Fitting an antibody Fv to a mixed acidic and hydrophobic site on an EthD domain

This site mixes acidic side chains with hydrophobic ones. A binder has to cover the greasy parts without stranding a carboxylate away from both water and a partner. The target is an EthD domain-containing protein from Leotiomycetes. All structures and binding outcomes here come from prediction, and none is measured.

Target: MAPPGLLWVNSKITSPQVSKDSFNKWYNQVHIPDIFASQGIESACRYKSTNPSADHPYLALYHIKDLDFLISAEFQAIPRTSTDYFPGPTHLCFDYAHFTSRIYEHIDTYEPDPVVSAAQRILISLL

Starting Fv: VH: QVQLVESGGGVVQPGGSLRLSCAASGFTFSNNDMHWVRQVPGKGLEWVAIIFNDEDFKYYADSVQGRFTISRDNSKKTLFLRMNSLRAEDTAVYYCAKLDEYLAALKYWGQGTLVTVSS VL: DIQMTQSPSTLSASVGDRVTITCRASQGVKDILAWYQQKPGKAPKLLIYKASNLASGVPSRFSGSGSGTEFTLTITSLQPEDFATYYCQQGYRPHTFGQGTKVEIK

Modelled complex:
Amino acid sequence: MAPPGLLWVNSKITSPQVSKDSFNKWYNQVHIPDIFASQGIESACRYKSTNPSADHPYLALYHIKDLDFLISAEFQAIPRTSTDYFPGPTHLCFDYAHFTSRIYEHIDTYEPDPVVSAAQRILISLL
Amino acid sequence: QVQLVESGGGVVQPGGSLRLSCAASGFTFSNNDMHWVRQVPGKGLEWVAIIFNDEDFKYYADSVQGRFTISRDNSKKTLFLRMNSLRAEDTAVYYCAKLDEYLAALKYWGQGTLVTVSS
Amino acid sequence: DIQMTQSPSTLSASVGDRVTITCRASQGVKDILAWYQQKPGKAPKLLIYKASNLASGVPSRFSGSGSGTEFTLTITSLQPEDFATYYCQQGYRPHTFGQGTKVEIK
């Protein structure tokens, strides 16, 4: 079993055919639930850059219990298409947005008061 | 139509180095994670390595960790495997492969390139 | 690492026979299991994905079953083109193949 860690994903919209609202609805209501259905992650958080000039303004952070999940067929098979949110003919998110990812292995967790979940604790320690 | 073509195989001495290439066409290369899988003559298949579409994440089987380096050039639609400190047990046909996300399986394979490590 | 053990390693069969190949995982892999056919000098060809689903263009005489740790590939009426080596592969964590089953003409 591989160690726990964090999947760090930046994104930006690259086509005027997909609005900011539509992209974020897809992300929040379709994509993240699809990732949770794989049971390979413990938590997900989404953020938007405070810098209006950021090249990739959107950030998703995923706590991964077992980093081997990220190289599994199960993870790679998570849907990247949506007919409701991405125009044809492909309906593929990669045709309308650009994603970059980084993967971090957990080193340690600091929690002076244990008031948060284990997943939130790990996330805080990596910020 | 997805097409994958490996090259760069050959005969090399133990401790030597070799670089394999895989030319890809028929899909958006920069949107796809890519794999290397090898097959030792007379034995089965062994998964070797993956590289994510954004080039930042690379992961290796324990048998090759620290000796092999996977890389890609998205502008040339080419996948690479640099093999260092080669051993006799690295003798194999090396395939590049791509998963089909709807099938959750490695559906697309090249025809392979043979690497022989012998003195 | 999840070990995949196929049985038998080799079997002899005649055209028309029913052939059964089993694959056992050392840990549960859900249904994230594929079956491949490989002929000499060729790349593996995907037959079955997600344990039981037939890949496009694969004849209906092929079927797969199982989940978790035990899986079966069945050929209900062996044809001349089915003499090949067959591999199972789990993709659950991360990827491992069985050692293969060679199906030979009697």

Numbering is sequential along each chain, so it differs from standard antibody schemes. Binder residues are marked VH or VL, and unmarked residues are the target's. At the outset, VL CDR3 and VH CDR3 meet the stretch from D66 to A77, while VH CDR2 reaches a strand carrying S101 and I103. The starting Fv is the initial running best.

The first variant combines VH N53M in CDR2 with VL P94R in CDR3. The asparagine has no steady contact, and the proline rests on I71. With these mutations, the binder likely ranks above the running best, so both are carried forward. VH M53 packs against F94, while VL R94 keeps the I71 contact and forms a salt bridge with D68, which loses its hydrogen bond to VH Y59. Each new side chain suits its neighbor, so either could be responsible.

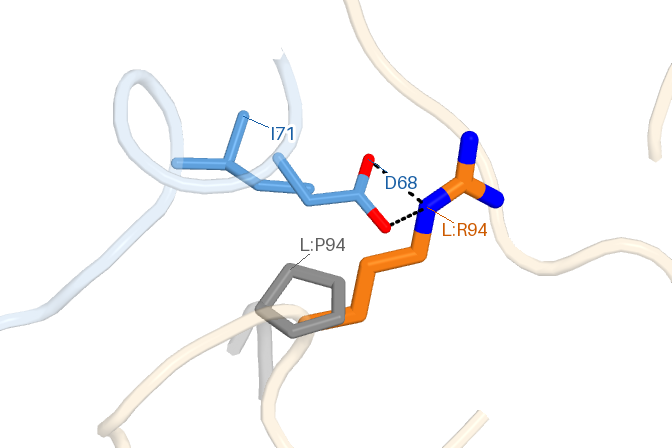
VL P94R beside D68 and I71, with the old side chain in gray, the new one in orange and target residues in blue. Only one of the repeated predictions is pictured each time, with dashes for its possible hydrogen bonds; a bond that most other predictions lack is treated as absent in the text.

Next come VH M53I and VL R93V. The methionine touches F94, and the arginine lies along D66, D68 and F69, pairing with D66. Modelling against the target places this variant far below the running best. It has no reliable pose to inspect. Valine cannot make the salt bridge, which is a plausible cause, although the branched isoleucine may also fit poorly.

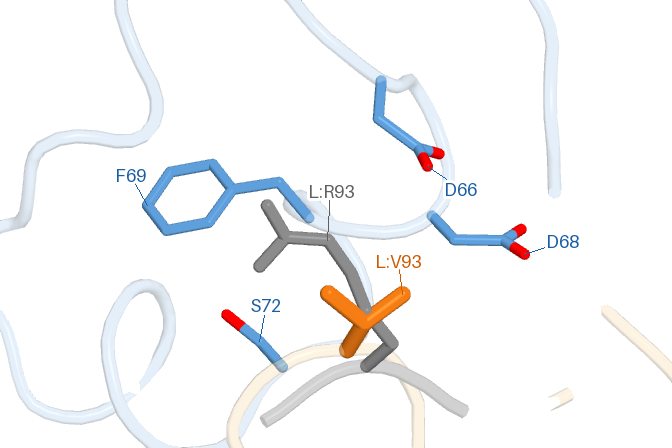
VL R93V with D66, D68, F69 and S72.

VH I50V shortens a side chain touching Q76, and VH L99P replaces a CDR3 leucine lying on A73 and Q76. When they are introduced, the predicted complex is much weaker. No convincing pose emerges. Both trim the packing around Q76, and proline may additionally distort the loop.

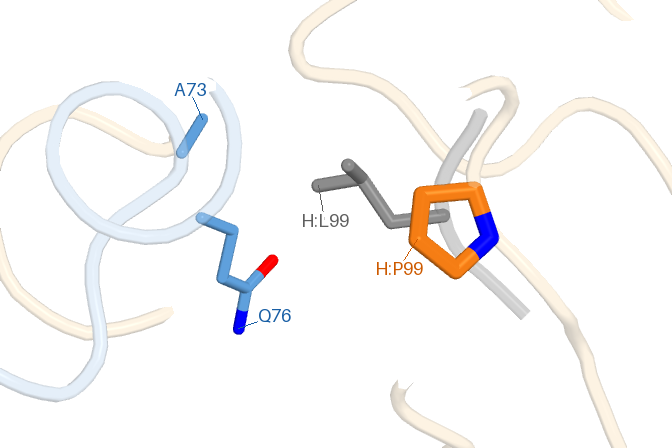
VH L99P with A73 and Q76.

VH S30R changes a CDR1 serine with no lasting contact, while VH A104L enlarges a CDR3 alanine that only grazes A73 and A77. For this variant, we'd expect binding to be stronger than the running best's, and both mutations stay. VH R30 reaches D95 in a salt bridge, and VH L104 settles onto A73. An added charge pair and fuller packing could both help, though their shares are unknown.

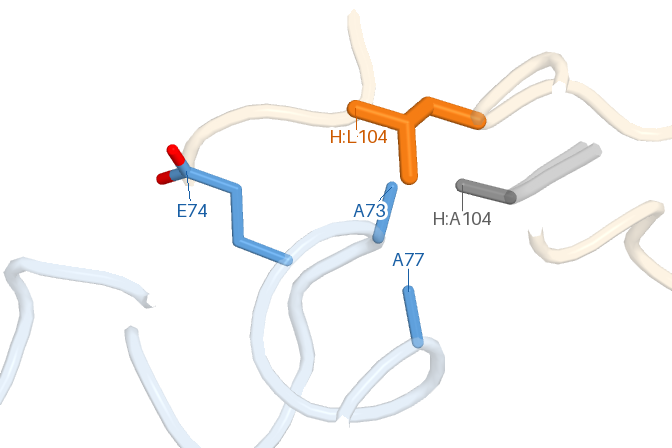
VH A104L with A73, E74 and A77.

Three VH mutations follow: D54N, F57Q and E101K. The aspartate touches F94, the phenylalanine covers L7, S101 and I103, and the glutamate sits against A77. With this set, the binder likely ranks above the running best, which it replaces. VH N54 stays on F94 and hydrogen bonds to the F99 backbone, VH K101 stays on A77, and VH Q57 merely brushes F75 and S101. Elsewhere, VL R93 gains a salt bridge to E74 and VH D33 loses one to R80. Removing two negative charges near an acidic surface may outweigh the lost aromatic packing, but no mutation is isolated.

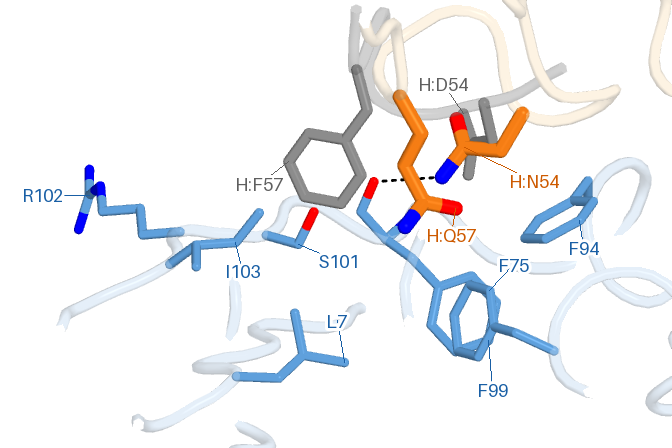
VH F57Q and D54N with L7, F75, F94, F99, S101 and I103.

Another VH trio is N31S, Y59D and L99T. The asparagine skims T81, T90 and L92, the tyrosine packs on I71 and I103, and the leucine contacts A73 and Q76. The computed comparison puts this variant far below the running best, and its pose is uncertain. Two substantial packing residues become smaller and more polar, which seems a likelier cause than the change at the peripheral asparagine.

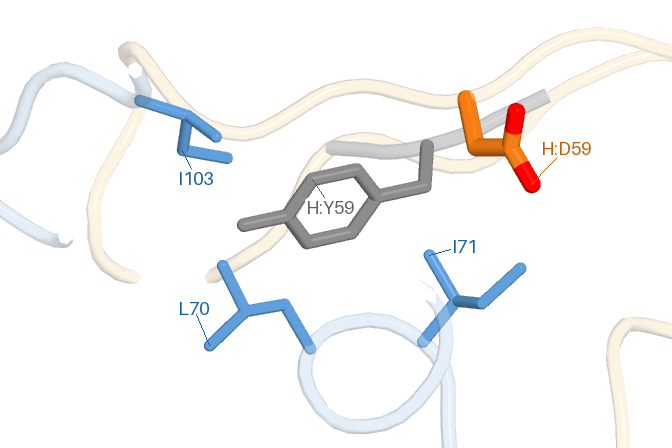
VH Y59D with L70, I71 and I103.

VH L99F puts a ring in place of the leucine on A73 and Q76, and VH K101A shortens the lysine on A77. When both are introduced, the modelled complex is about as tight as before, so the running best stands. The new residues keep the same partners. VH Y59 picks up L70, while VH N54 loses its backbone hydrogen bond to F99. The lysine's charge appears dispensable in this combination.

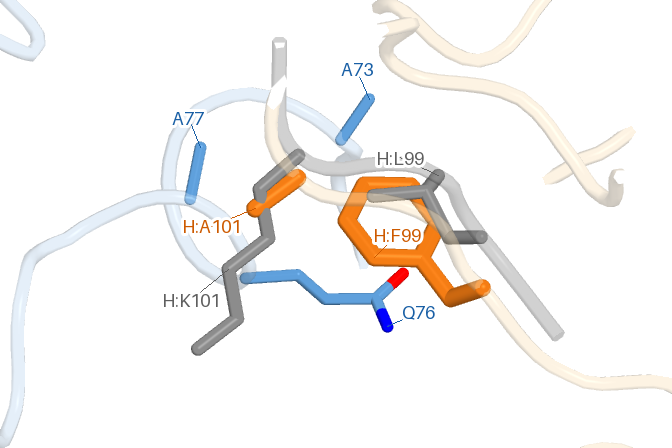
VH L99F and K101A with A73, Q76 and A77.

VH L99F is then paired with VH N31A, changing the leucine on A73 and Q76 and the asparagine lightly touching T81, T90 and L92. We'd expect binding on par with the running best's, and neither is kept. The ring takes over the leucine's contacts, and VH A31 just grazes L92. The asparagine probably contributes little.

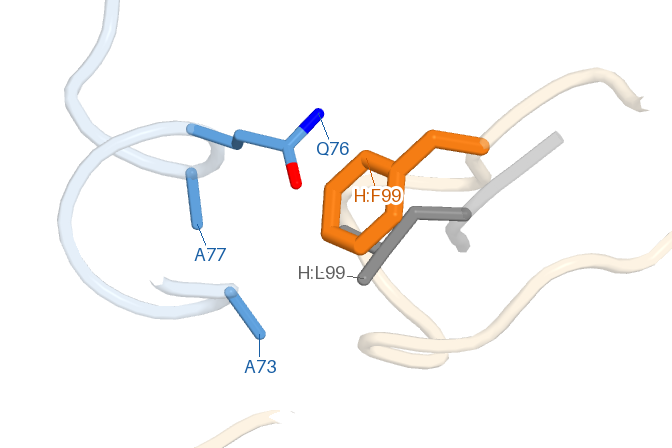
VH L99F with A73, Q76 and A77.

VH Y59D, replacing the tyrosine on I71 and I103, now accompanies VH L104F, replacing the leucine on A73. With these two, the binder likely ranks far below the running best. VH D59 touches I71 but not I103. VH F104 spreads across A73, E74 and A77, while VH F52 loses Q76. Both variants with VH Y59D fare badly, suggesting that a carboxylate suits this hydrophobic patch poorly, though the bulkier phenylalanine could share the blame.

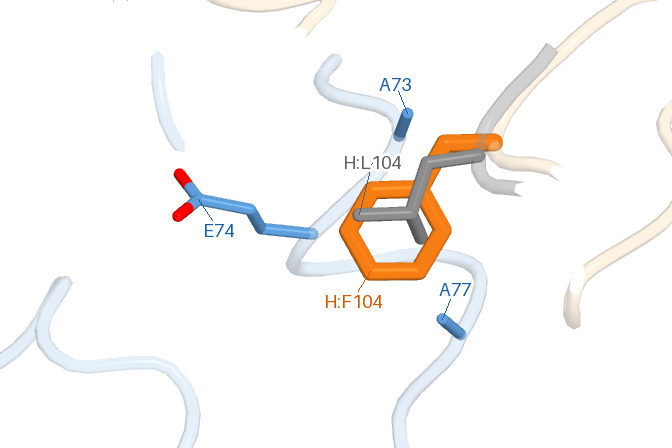
VH L104F with A73, E74 and A77.

The next variant joins VH L99F, at the A73 and Q76 contact, with VH Y102E, whose tyrosine has no steady partner. Prediction places it level with the running best, which is retained. VH F99 packs as the leucine does, and VH E102 also stays clear of the target, probably explaining why an added acid is tolerated there.

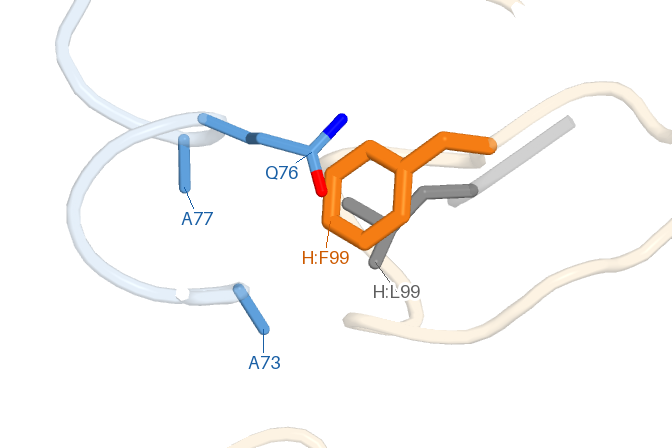
VH L99F beside A73, Q76 and A77.

VH D56I replaces an aspartate hydrogen bonded to H98. Alongside it, VL R93V replaces the arginine that packs along D66, D68 and F69 and now pairs with both D66 and E74. When these are introduced, the predicted complex is much weaker. VH I56 finds no stable contact, VL V93 touches only D68, and VH N54 loses F94 and F99. This second poor result with valine points toward the arginine's salt bridges, although the CDR2 losses may matter too.

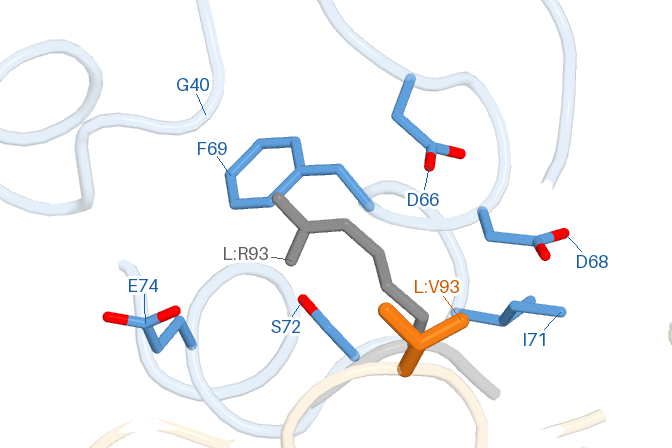
VL R93V with D66, D68, F69, I71, S72 and E74.

VH E55G removes a CDR2 side chain without a regular contact, and VH L99F again changes the leucine on A73 and Q76. For this pair, we'd expect binding similar to the running best's, so nothing is carried forward. The glycine makes no steady contact, and the ring keeps both partners. VH N54 loses its hydrogen bond to F99 without evident cost, so that bond may be optional.

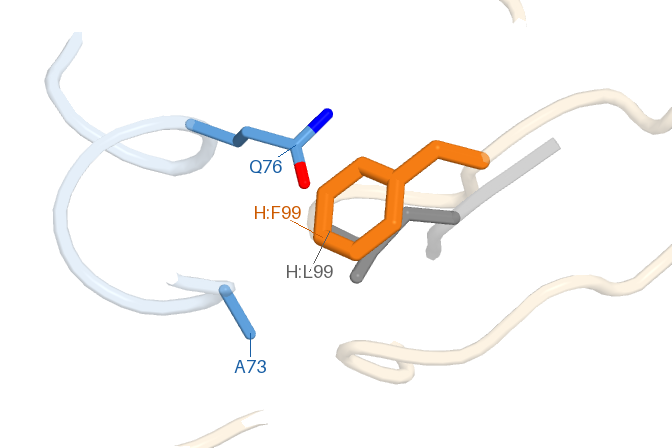
VH L99F with A73 and Q76.

VH F52E replaces a CDR2 ring lying against F75 and Q76, while VL R93D reverses the charge facing D66 and E74. With these mutations, the binder likely ranks far below the running best. The model finds no dependable pose. Charge repulsion at the acidic cluster and an acid in place of aromatic packing are each plausible explanations.

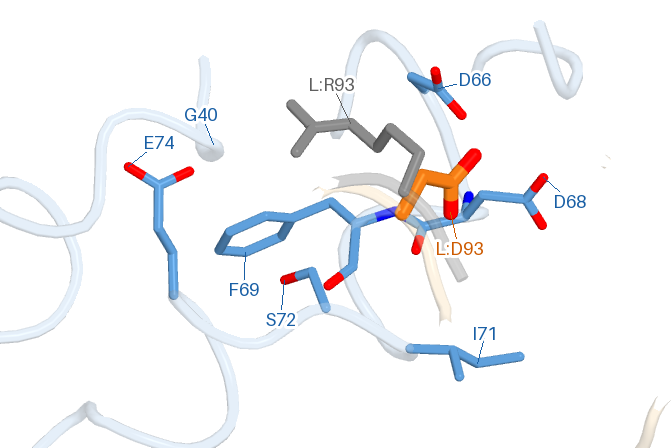
VL R93D, overlaid on the earlier design's pose, with D66, D68, F69 and E74.

VH L99W and VH K101D come with VL Y92G. The leucine contacts A73 and Q76, the lysine contacts A77, and the tyrosine brushes S72 and E74. Modelling puts this variant far below the running best. Tryptophan keeps the leucine's partners, but VH D101 only skims Q76, A77 and R80, and VL G92 barely reaches S72. VL R93 loses its salt bridge to E74. Crowding, added negative charge or a looser VL loop could each contribute.

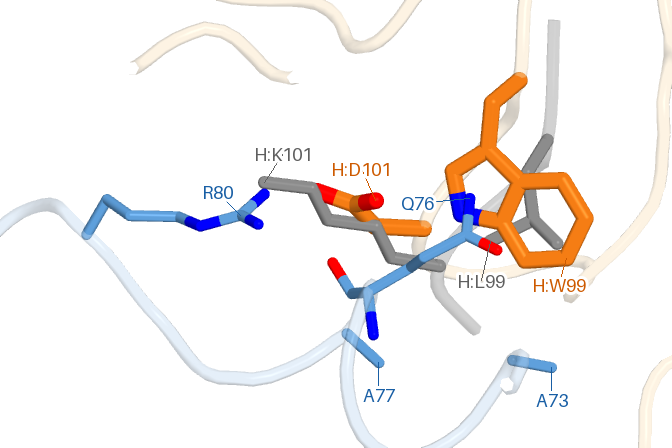
VH L99W and K101D with A73, Q76, A77 and R80.

VH L99F, replacing the leucine on A73 and Q76, is also tried with VL A51G, at a CDR2 position lacking steady contact. When both are introduced, the modelled complex is essentially no different in strength, and neither is adopted. The glycine stays off the target, and the ring retains both contacts. Leucine and phenylalanine look interchangeable here.

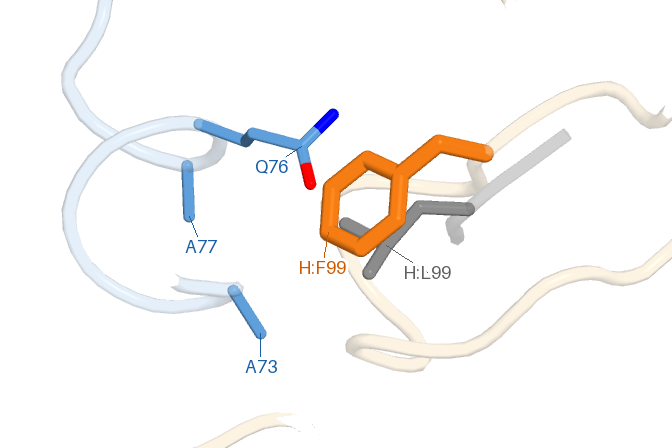
VH L99F against A73, Q76 and A77.

The best design overall is the fifth variant, carrying VH S30R, N53M, D54N, F57Q, E101K and A104L plus VL P94R. It is predicted to bind far better than the start, with a confidently modelled interface.

Final Fv: VH: QVQLVESGGGVVQPGGSLRLSCAASGFTFRNNDMHWVRQVPGKGLEWVAIIFMNEDQKYYADSVQGRFTISRDNSKKTLFLRMNSLRAEDTAVYYCAKLDKYLLALKYWGQGTLVTVSS VL: DIQMTQSPSTLSASVGDRVTITCRASQGVKDILAWYQQKPGKAPKLLIYKASNLASGVPSRFSGSGSGTEFTLTITSLQPEDFATYYCQQGYRRHTFGQGTKVEIK

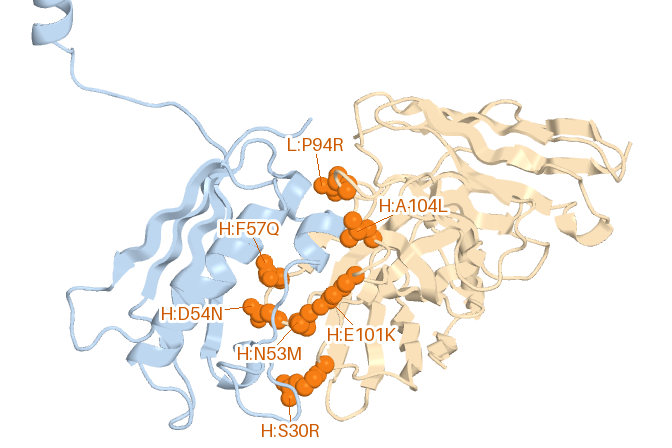
The whole final complex, with the target in pale blue, the binder in pale orange and side chains that differ from the start as orange spheres.

The predictions favor positive side chains facing the target's acids: VL R93 at D66 and E74, VL R94 at D68, VL K30 at E74 and VH R30 at D95. Between these, they favor hydrophobic packing, with VH Y59 on I71 and I103, VH F52 on F75 and Q76, VH M53 on F94, VH L104 on A73, and leucine or phenylalanine at VH 99. Hydrogen bonds from VH H35 and VL H95 to Q76, and between the backbones of VL G91 and A73, complete the modelled interface, though they go untested.

Because mutations always come in groups, advice on single positions is inference. The predictions argue most consistently against losing VL R93 or putting aspartate at VH 59. They also caution against an acid at VH 52 and proline, threonine or tryptophan at VH 99. VH 31, 55 and 102 and VL 51 tolerate some change, with no predicted gain.